Researcher: The target is a DUF3304 domain-containing protein from Pseudomonadota.

Target sequence: MPTDITGIDHLAEHLSIQNFWVDGRSGFQAGGGGSAVCCVSLPRKWHPGLAAVVEWNTTNWRDCGWESRERRVPIERYDQVGALFVHFLSDGSVRAVSSNISPGYSNPDYLGPHDPIPRKQPWRTYDAQHERCPDQGEPTVMERAR

Starting binder sequence: NAKKILKQIDKKIKELLKRYGIDPKKAKKIKKKAVKKIGKALKATSNVEQRLNAATAALHEALKAGGISKKMIDKVTKAFFFAAHRILANN

Predicted complex (target, then binder):
Amino acid sequence: MPTDITGIDHLAEHLSIQNFWVDGRSGFQAGGGGSAVCCVSLPRKWHPGLAAVVEWNTTNWRDCGWESRERRVPIERYDQVGALFVHFLSDGSVRAVSSNISPGYSNPDYLGPHDPIPRKQPWRTYDAQHERCPDQGEPTVMERAR
Amino acid sequence: NAKKILKQIDKKIKELLKRYGIDPKKAKKIKKKAVKKIGKALKATSNVEQRLNAATAALHEALKAGGISKKMIDKVTKAFFFAAHRILANN
């Protein structure tokens, strides 16, 4: 069944999930859960061993860090197919939950993570540090042109 | 506006692919594919963050489709992300 994907970024204020993919389908930026992207395919009935390959980029705005990772993530048991919520948790783990209930503090019946979802704008908060985040090979020219 | 930004992004991608030693035939194909998709994204939204993320994803996907190693994709997309942020923020 075609299923929308949404990324939930639980990481600290200075971090962001700039892009993520589920089985090669772009989910774009993970955030607070306000946007959904079509689609990945999920079976109508869940079975043990059901998983997705999740790839993602993490930006560290404090030190100009950039890292991509890929992991085969189990898709957690569901009784009915819902949107696929991909959670990027603060401990570095990733959970994939199919649900017709959205994550959030107001939805106690959500069966996925209830970890805090920080309200953050790391790029606005750390914008001055971008002056030191050069492209490779030309950092001093770009930095001095300010 | 969007056309001017796309021209600057095209030039930056060409520069980065050359700097990282990507085969010229692969680099031309990768850049063409990425810039086409970035152009669509620039027309679809004026939000700097959405544009930046879509542009970076397009380059990542084009590099991967071009057979570029994960380690090199990370290097090129890191450099592109921060350079493209400055291009988009300063328009």

Modeller: All structures and binding effects discussed here are computed predictions, not measurements.

Researcher: The first round is K78P+H85F, in the binder's fourth helix. What happens?

Modeller: Binder Lys78 hydrogen-bonds to the target's Cys64 backbone and rests on its Trp66, while binder His85 lies against target His130. Predicted affinity rises, and both edits enter the parent sequence. In a shifted pose, Pro78 keeps the Trp66 contact and Phe85 meets target Trp61, Tyr126 and Met142. Added hydrophobic packing may be the reason, though neither edit is tested alone.

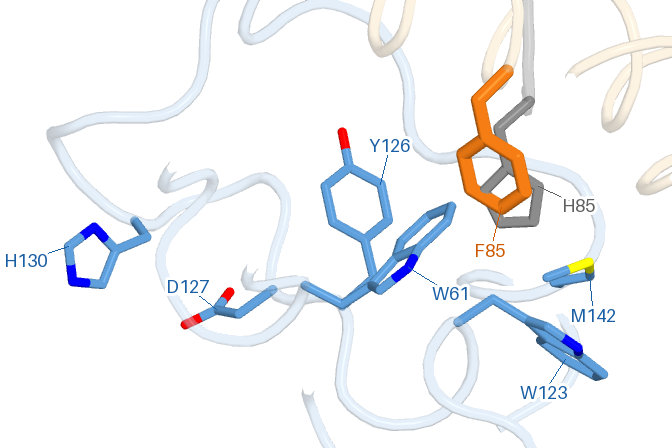
H85F, with the old side chain gray, the new one orange, and target residues including Trp61, Tyr126 and Met142 blue. The close-ups each come from a single predicted structure, whose polar contacts are dashed; the text goes by what most predictions agree on, which may be fewer bonds.

Researcher: What about H60R+F81L?

Modeller: Binder His60, in the third helix, touches target Trp21 and hydrogen-bonds to Glu55. Binder Phe81 sits among target Gln18, Thr59, Trp61 and Trp66. Predicted affinity is about the same, so the parent sequence stays. Arg60 forms a salt bridge with Glu55, but binder Lys64 loses its own, and Leu81 leaves Thr59 and Trp66 as the pose moves. Gains and losses may cancel.

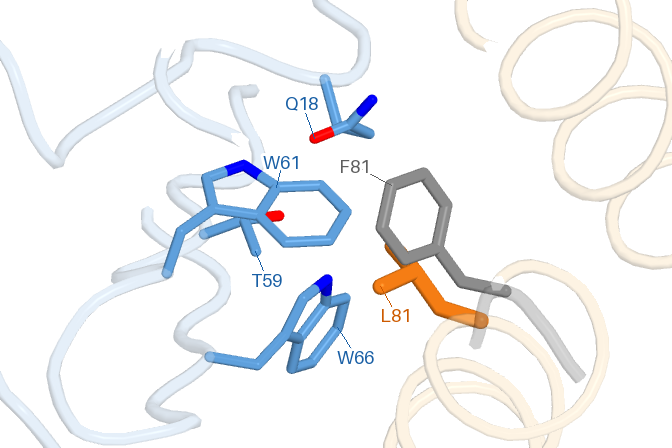
F81L beside target Gln18, Thr59, Trp61 and Trp66.

Researcher: And H60Y alone?

Modeller: Replacing that same histidine, next to target Trp21 and Glu55, is expected to enhance affinity greatly, and the edit is carried forward. Tyr60 keeps the hydrogen bond while lying against target Trp21, Glu55 and Ser68. Its larger ring probably covers this strand surface more fully.

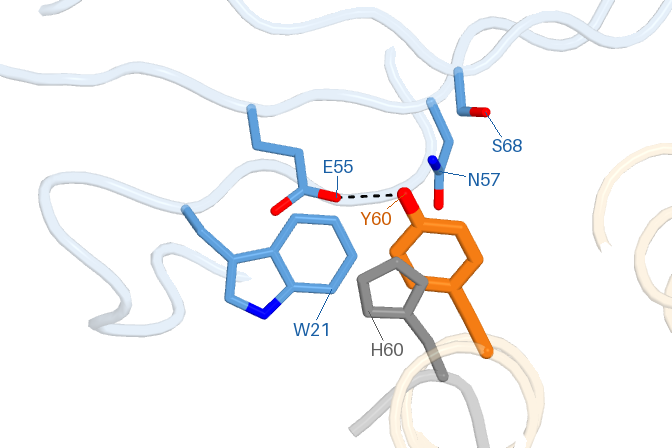
H60Y with target Trp21, Glu55, Asn57 and Ser68.

Researcher: What does Y60F+F81H do from there?

Modeller: Binder Tyr60 has that bond to target Glu55, and binder Phe81 contacts the patch around target Trp61 and Trp66. The variant is expected to be a stronger binder and becomes the parent sequence. Phe60 keeps the packing without the hydrogen bond, suggesting that the ring matters more than the hydroxyl. His81 retains target Gln18, Trp61 and Trp66, and binder Leu52 now reaches Trp61. Either edit could be responsible.

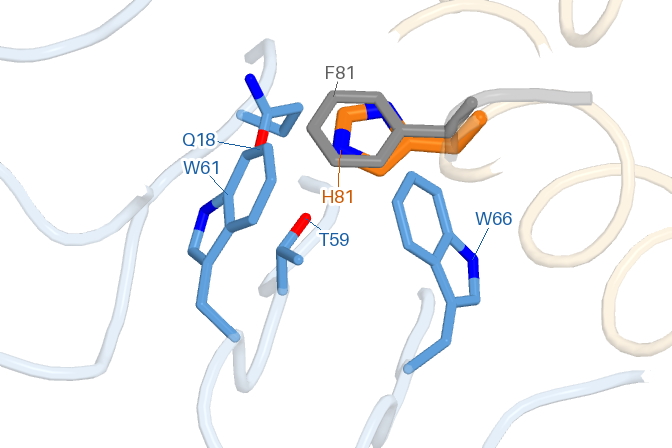
F81H among target Gln18, Thr59, Trp61 and Trp66.

Researcher: How does F82E fare?

Modeller: Binder Phe82, in the fourth helix, nestles among target Thr59, Trp61, Cys64, Tyr126 and Pro134. Predicted affinity falls sharply. The pose shifts, and Glu82 only grazes target Cys133 and Pro134. A charged carboxylate is probably a poor substitute for a ring in this largely nonpolar pocket.

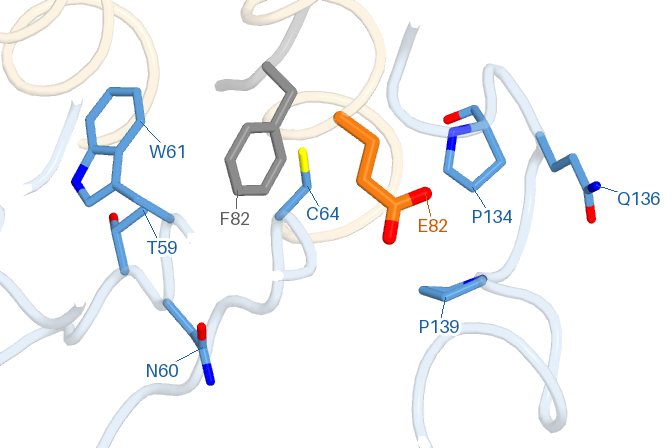
F82E with target Thr59, Trp61, Cys64 and Pro134.

Researcher: What comes of E61N+A83Q?

Modeller: Binder Glu61 leans on target Trp21 and hydrogen-bonds to it, while binder Ala83 just brushes target Gln136. The pair is expected to hurt binding. Asn61 scarcely reaches Trp21, and Gln83 makes only glancing contact with target Pro134 and Asp135. The shorter side chain at 61 may be the cost, although that edit is not isolated.

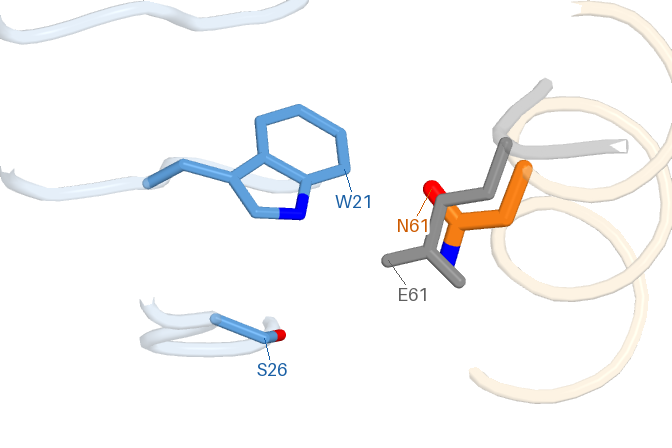
E61N near target Trp21 and Ser26.

Researcher: And E49R+L52V, in the third helix?

Modeller: Binder Glu49 is at the fringe of target Trp123, and binder Leu52 touches target Trp61. Predicted affinity is essentially unchanged, and neither edit is kept. Arg49 settles against Trp123, while Val52 has no lasting contact, so one interaction may simply replace another.

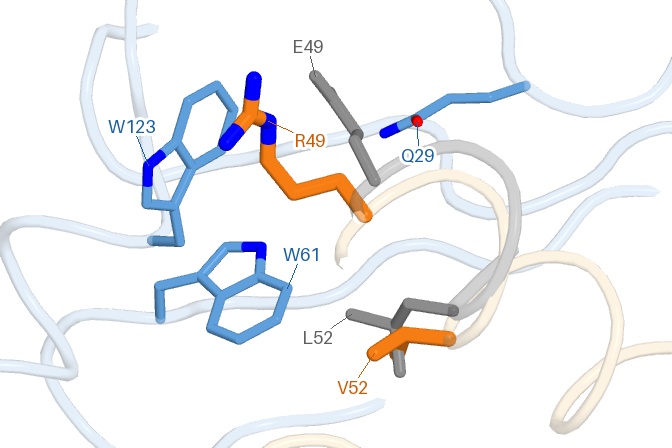
E49R+L52V with target Gln29, Trp61 and Trp123.

Researcher: What happens with A57L+F60R?

Modeller: Binder Ala57 rests on target Asn19, and binder Phe60 covers target Trp21, Glu55 and Ser68. This is expected to be a weaker binder. Leu57 adds target Trp21 and Phe28, and Arg60 forms a salt bridge with Glu55, but the pose moves and binder Asn53 loses hydrogen bonds to target Gln18 and Asn19. The new contacts apparently do not repay the lost ring and altered fit.

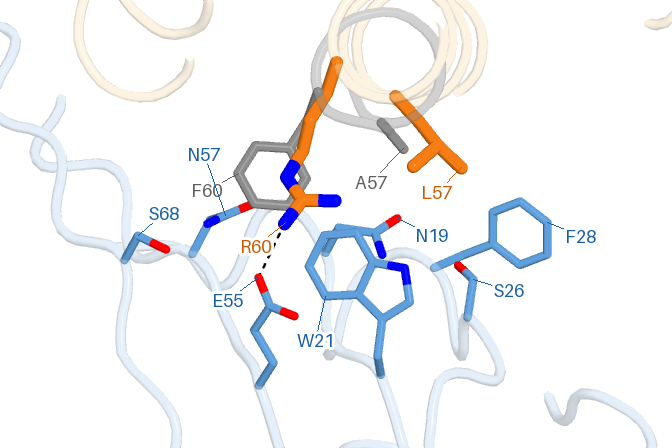
A57L+F60R beside target Asn19, Trp21, Phe28 and Glu55.

Researcher: How about T56Q+E61W?

Modeller: Binder Thr56 touches target Trp66, and binder Glu61 bonds to target Trp21. Predicted affinity falls steeply. In a shifted pose, Gln56 meets target Gln18 instead, and the binder's new Trp61 finds no steady partner. Giving up contacts with both target tryptophans is a plausible cause.

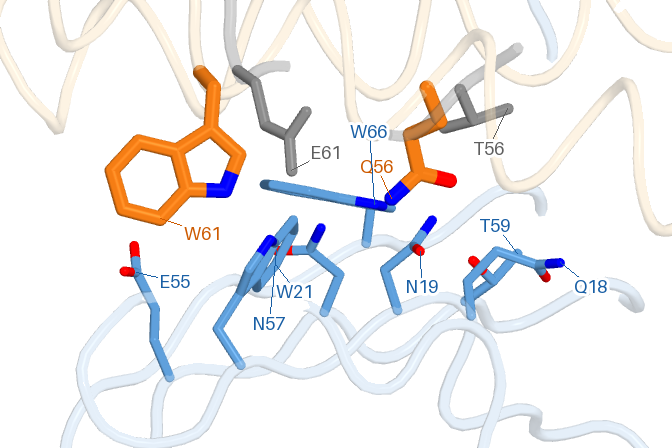
T56Q+E61W with target Gln18, Trp21 and Trp66.

Researcher: And T56W by itself?

Modeller: Exchanging the threonine that lies against target Trp66 is expected to reduce affinity greatly. Trp56 reaches target Gln18, Asn19 and Trp66, yet binder Asn53 loses its backbone hydrogen bond to Asn19 and its packing against target Gln29. The bulky ring probably disturbs its neighbours' fit, so touching more of the target need not help.

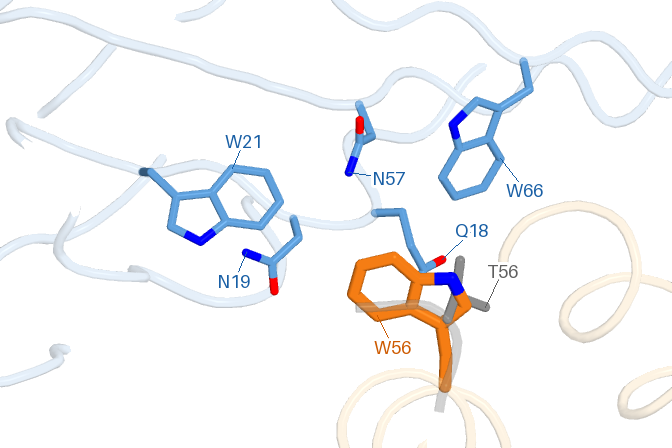
T56W next to target Gln18, Asn19 and Trp66.

Researcher: What does F60T+F82D give?

Modeller: Binder Phe60 covers the strand surface at target Trp21, and binder Phe82 fills the pocket by target Trp61 and Pro134. The variant is expected to be a far weaker binder. Its placement on the target is too uncertain to describe new contacts. Small polar residues at both positions presumably remove important anchors.

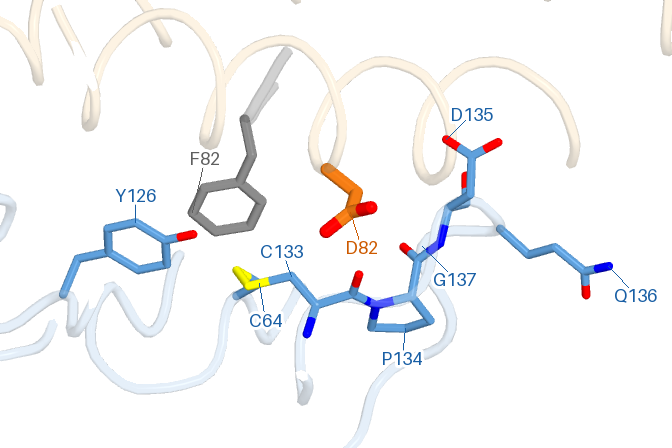
F82D with target Cys64, Tyr126, Pro134 and Asp135.

Researcher: What about F60E?

Modeller: The binder's ring here spans target Trp21, Glu55 and Ser68, and predicted affinity falls with its replacement. Glu60 still touches Trp21 and hydrogen-bonds to target Asn57, but the pose shifts. Reduced coverage, perhaps with repulsion from Glu55, may outweigh the new bond.

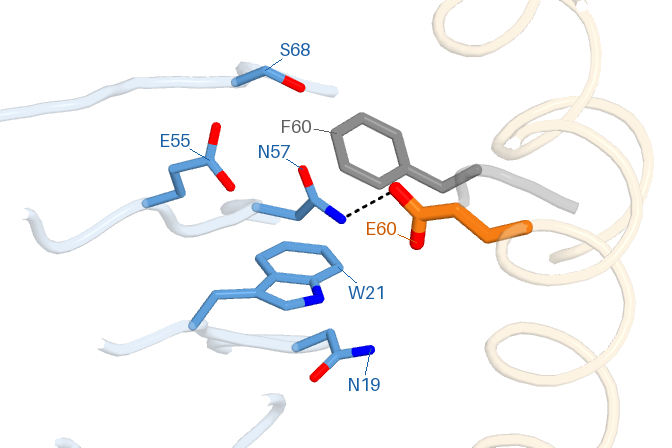
F60E beside target Trp21, Glu55, Asn57 and Ser68.

Researcher: How does A79T+F82Q turn out?

Modeller: Binder Ala79 only skims target Pro134, beside the pocket holding binder Phe82. The edits are expected to hurt binding badly. Thr79 lightly touches target Gln136 and Gly137, while Gln82 bonds to the Pro134 backbone and lies against Gln136. Glutamine is neutral, which suggests that losing the pocket contacts is costly even without adding a charge.

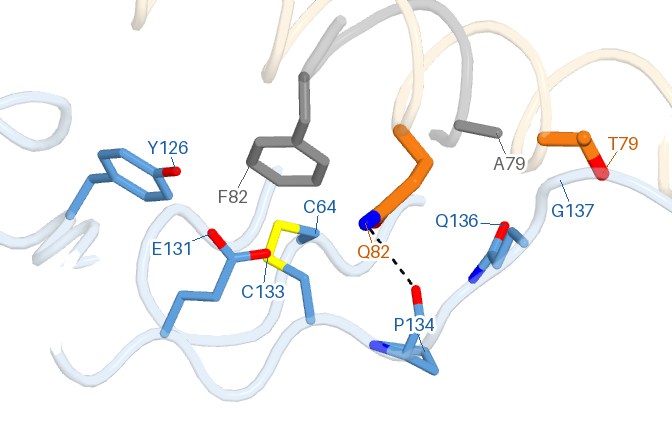
A79T+F82Q near target Cys64, Pro134, Gln136 and Gly137.

Researcher: And the single edit F82T?

Modeller: This removes the ring from among target Thr59, Trp61, Cys64, Tyr126 and Pro134. Predicted affinity falls a long way. The pose changes, and of those partners Thr82 keeps only Pro134. Threonine is probably too small to span the pocket.

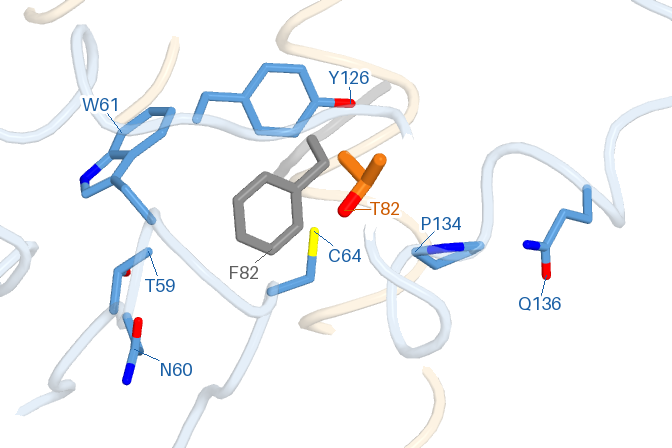
F82T with target Thr59, Trp61, Cys64, Tyr126 and Pro134.

Researcher: What follows from P78F+H81Q?

Modeller: Binder Pro78 and His81 both contact target Trp66, and His81 also meets target Gln18 and Trp61. This is expected to be a much weaker binder. Phe78 spreads over target Cys64, Gly65, Trp66, Pro134 and Val141, while Gln81 trades its packing for a hydrogen bond to target Thr59. The binder shifts, and its Asn53 loses bonds to target Gln18 and Asn19. Either bulk at 78 or the missing ring at 81 could explain it.

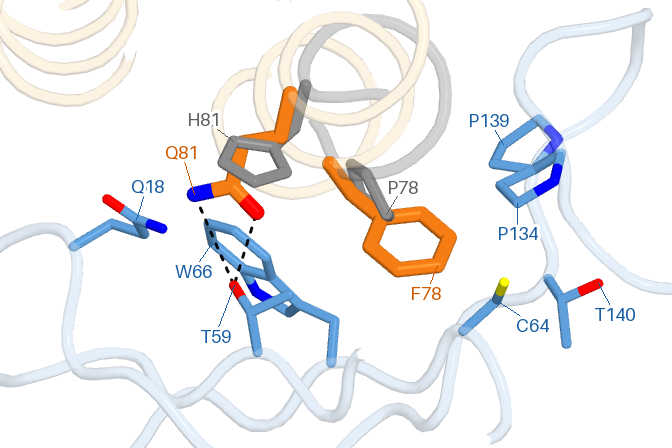
P78F+H81Q among target Gln18, Thr59, Cys64, Trp66 and Pro134.

Researcher: What about R19K+A83L?

Modeller: Binder Arg19, in the first helix, bonds to the target's Asp135 backbone and touches its Gly137. Binder Ala83 hardly reaches target Gln136. Predicted affinity holds roughly level, and the parent sequence is unchanged. Lys19 has no persistent contact, but Leu83 rests on Gln136 and binder Arg86 gains hydrogen bonds to that loop's backbone, which may compensate.

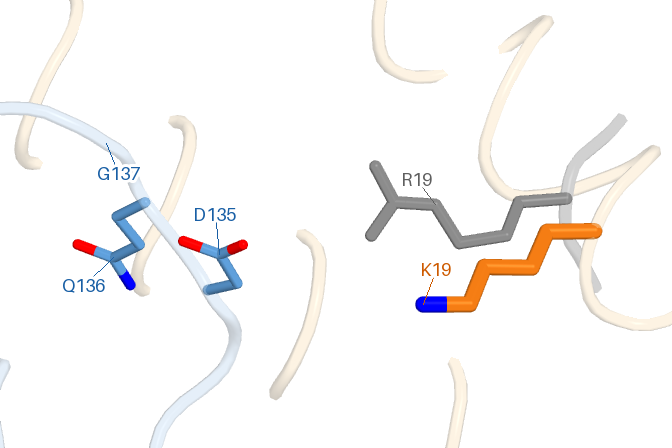
R19K beside target Asp135, Gln136 and Gly137.

Researcher: How does R86W do?

Modeller: Binder Arg86, late in the fourth helix, has only faint contact with target Tyr126, Ala128 and Gln136. The edit is expected to reduce affinity. Trp86 lies against Tyr126 and Ala128 and hydrogen-bonds to the tyrosine, while binder Phe82 exchanges target Pro134 for Cys133. These contacts do not clearly explain the decline.

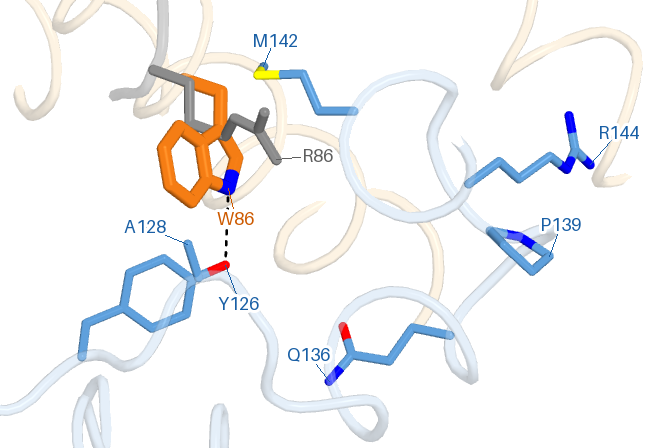
R86W with target Tyr126, Ala128 and Gln136.

Researcher: And F60I?

Modeller: Binder Phe60 again starts against target Trp21, Glu55 and Ser68. Predicted affinity falls. Ile60 reaches only Trp21, and binder Glu61 stops packing against that tryptophan. Hydrophobicity alone seems insufficient where a flat ring fits.

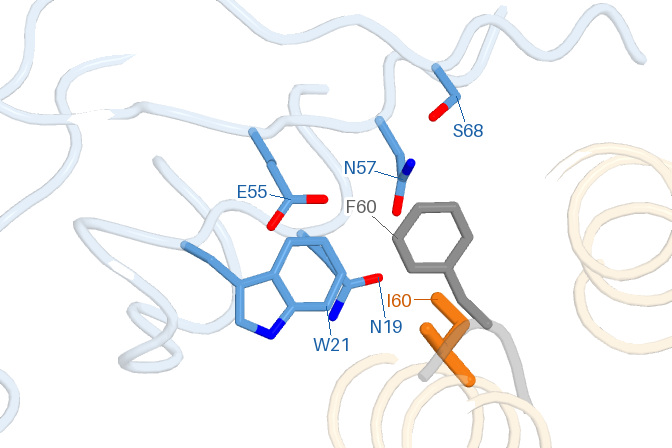
F60I near target Trp21, Glu55 and Ser68.

Researcher: Which design is best overall?

Modeller: The parent sequence from the fourth round, which carries H60F+K78P+F81H+H85F relative to the start and is expected to be a far stronger binder.

Its sequence: NAKKILKQIDKKIKELLKRYGIDPKKAKKIKKKAVKKIGKALKATSNVEQRLNAATAALFEALKAGGISKKMIDKVTPAFHFAAFRILANN

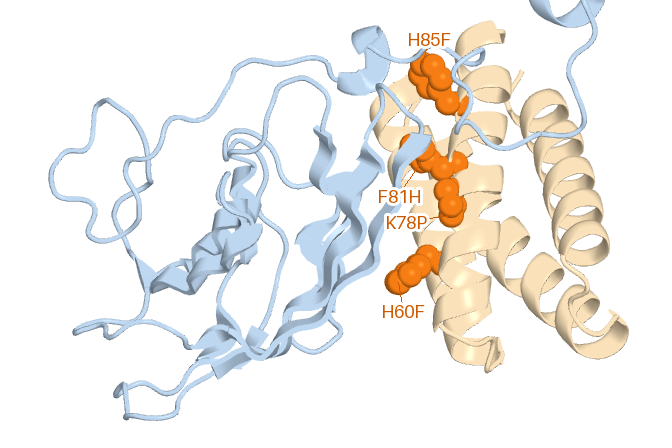
The whole final complex, with the target pale blue, the binder pale orange and side chains that differ from the start as orange spheres.

Researcher: What does this target want from a binder?

Modeller: The predictions favor aromatic rings on the binder's third and fourth helices, set against the target's tryptophan-rich surface. Binder Phe82 looks the most sensitive: every variant that removes it from the pocket around target Trp61 and Pro134 is predicted to bind far more weakly, though only polar or charged replacements appear. At binder position 60, the predictions favor phenylalanine or tyrosine across target Trp21, Glu55 and Ser68. They also favor Pro78, His81 and Phe85 on the binder, with the caution that each arrives in a paired edit.

Around those anchors, the predictions favor keeping the binder's compact Thr56, its Glu61 against target Trp21, and the hydrogen bonds of its Asn53. Binder positions 19, 49 and 52 appear more tolerant. The things to avoid are small or polar residues at 82, non-aromatic residues at 60, and tryptophan at 56 or 86, where added contacts come with lower predicted affinity.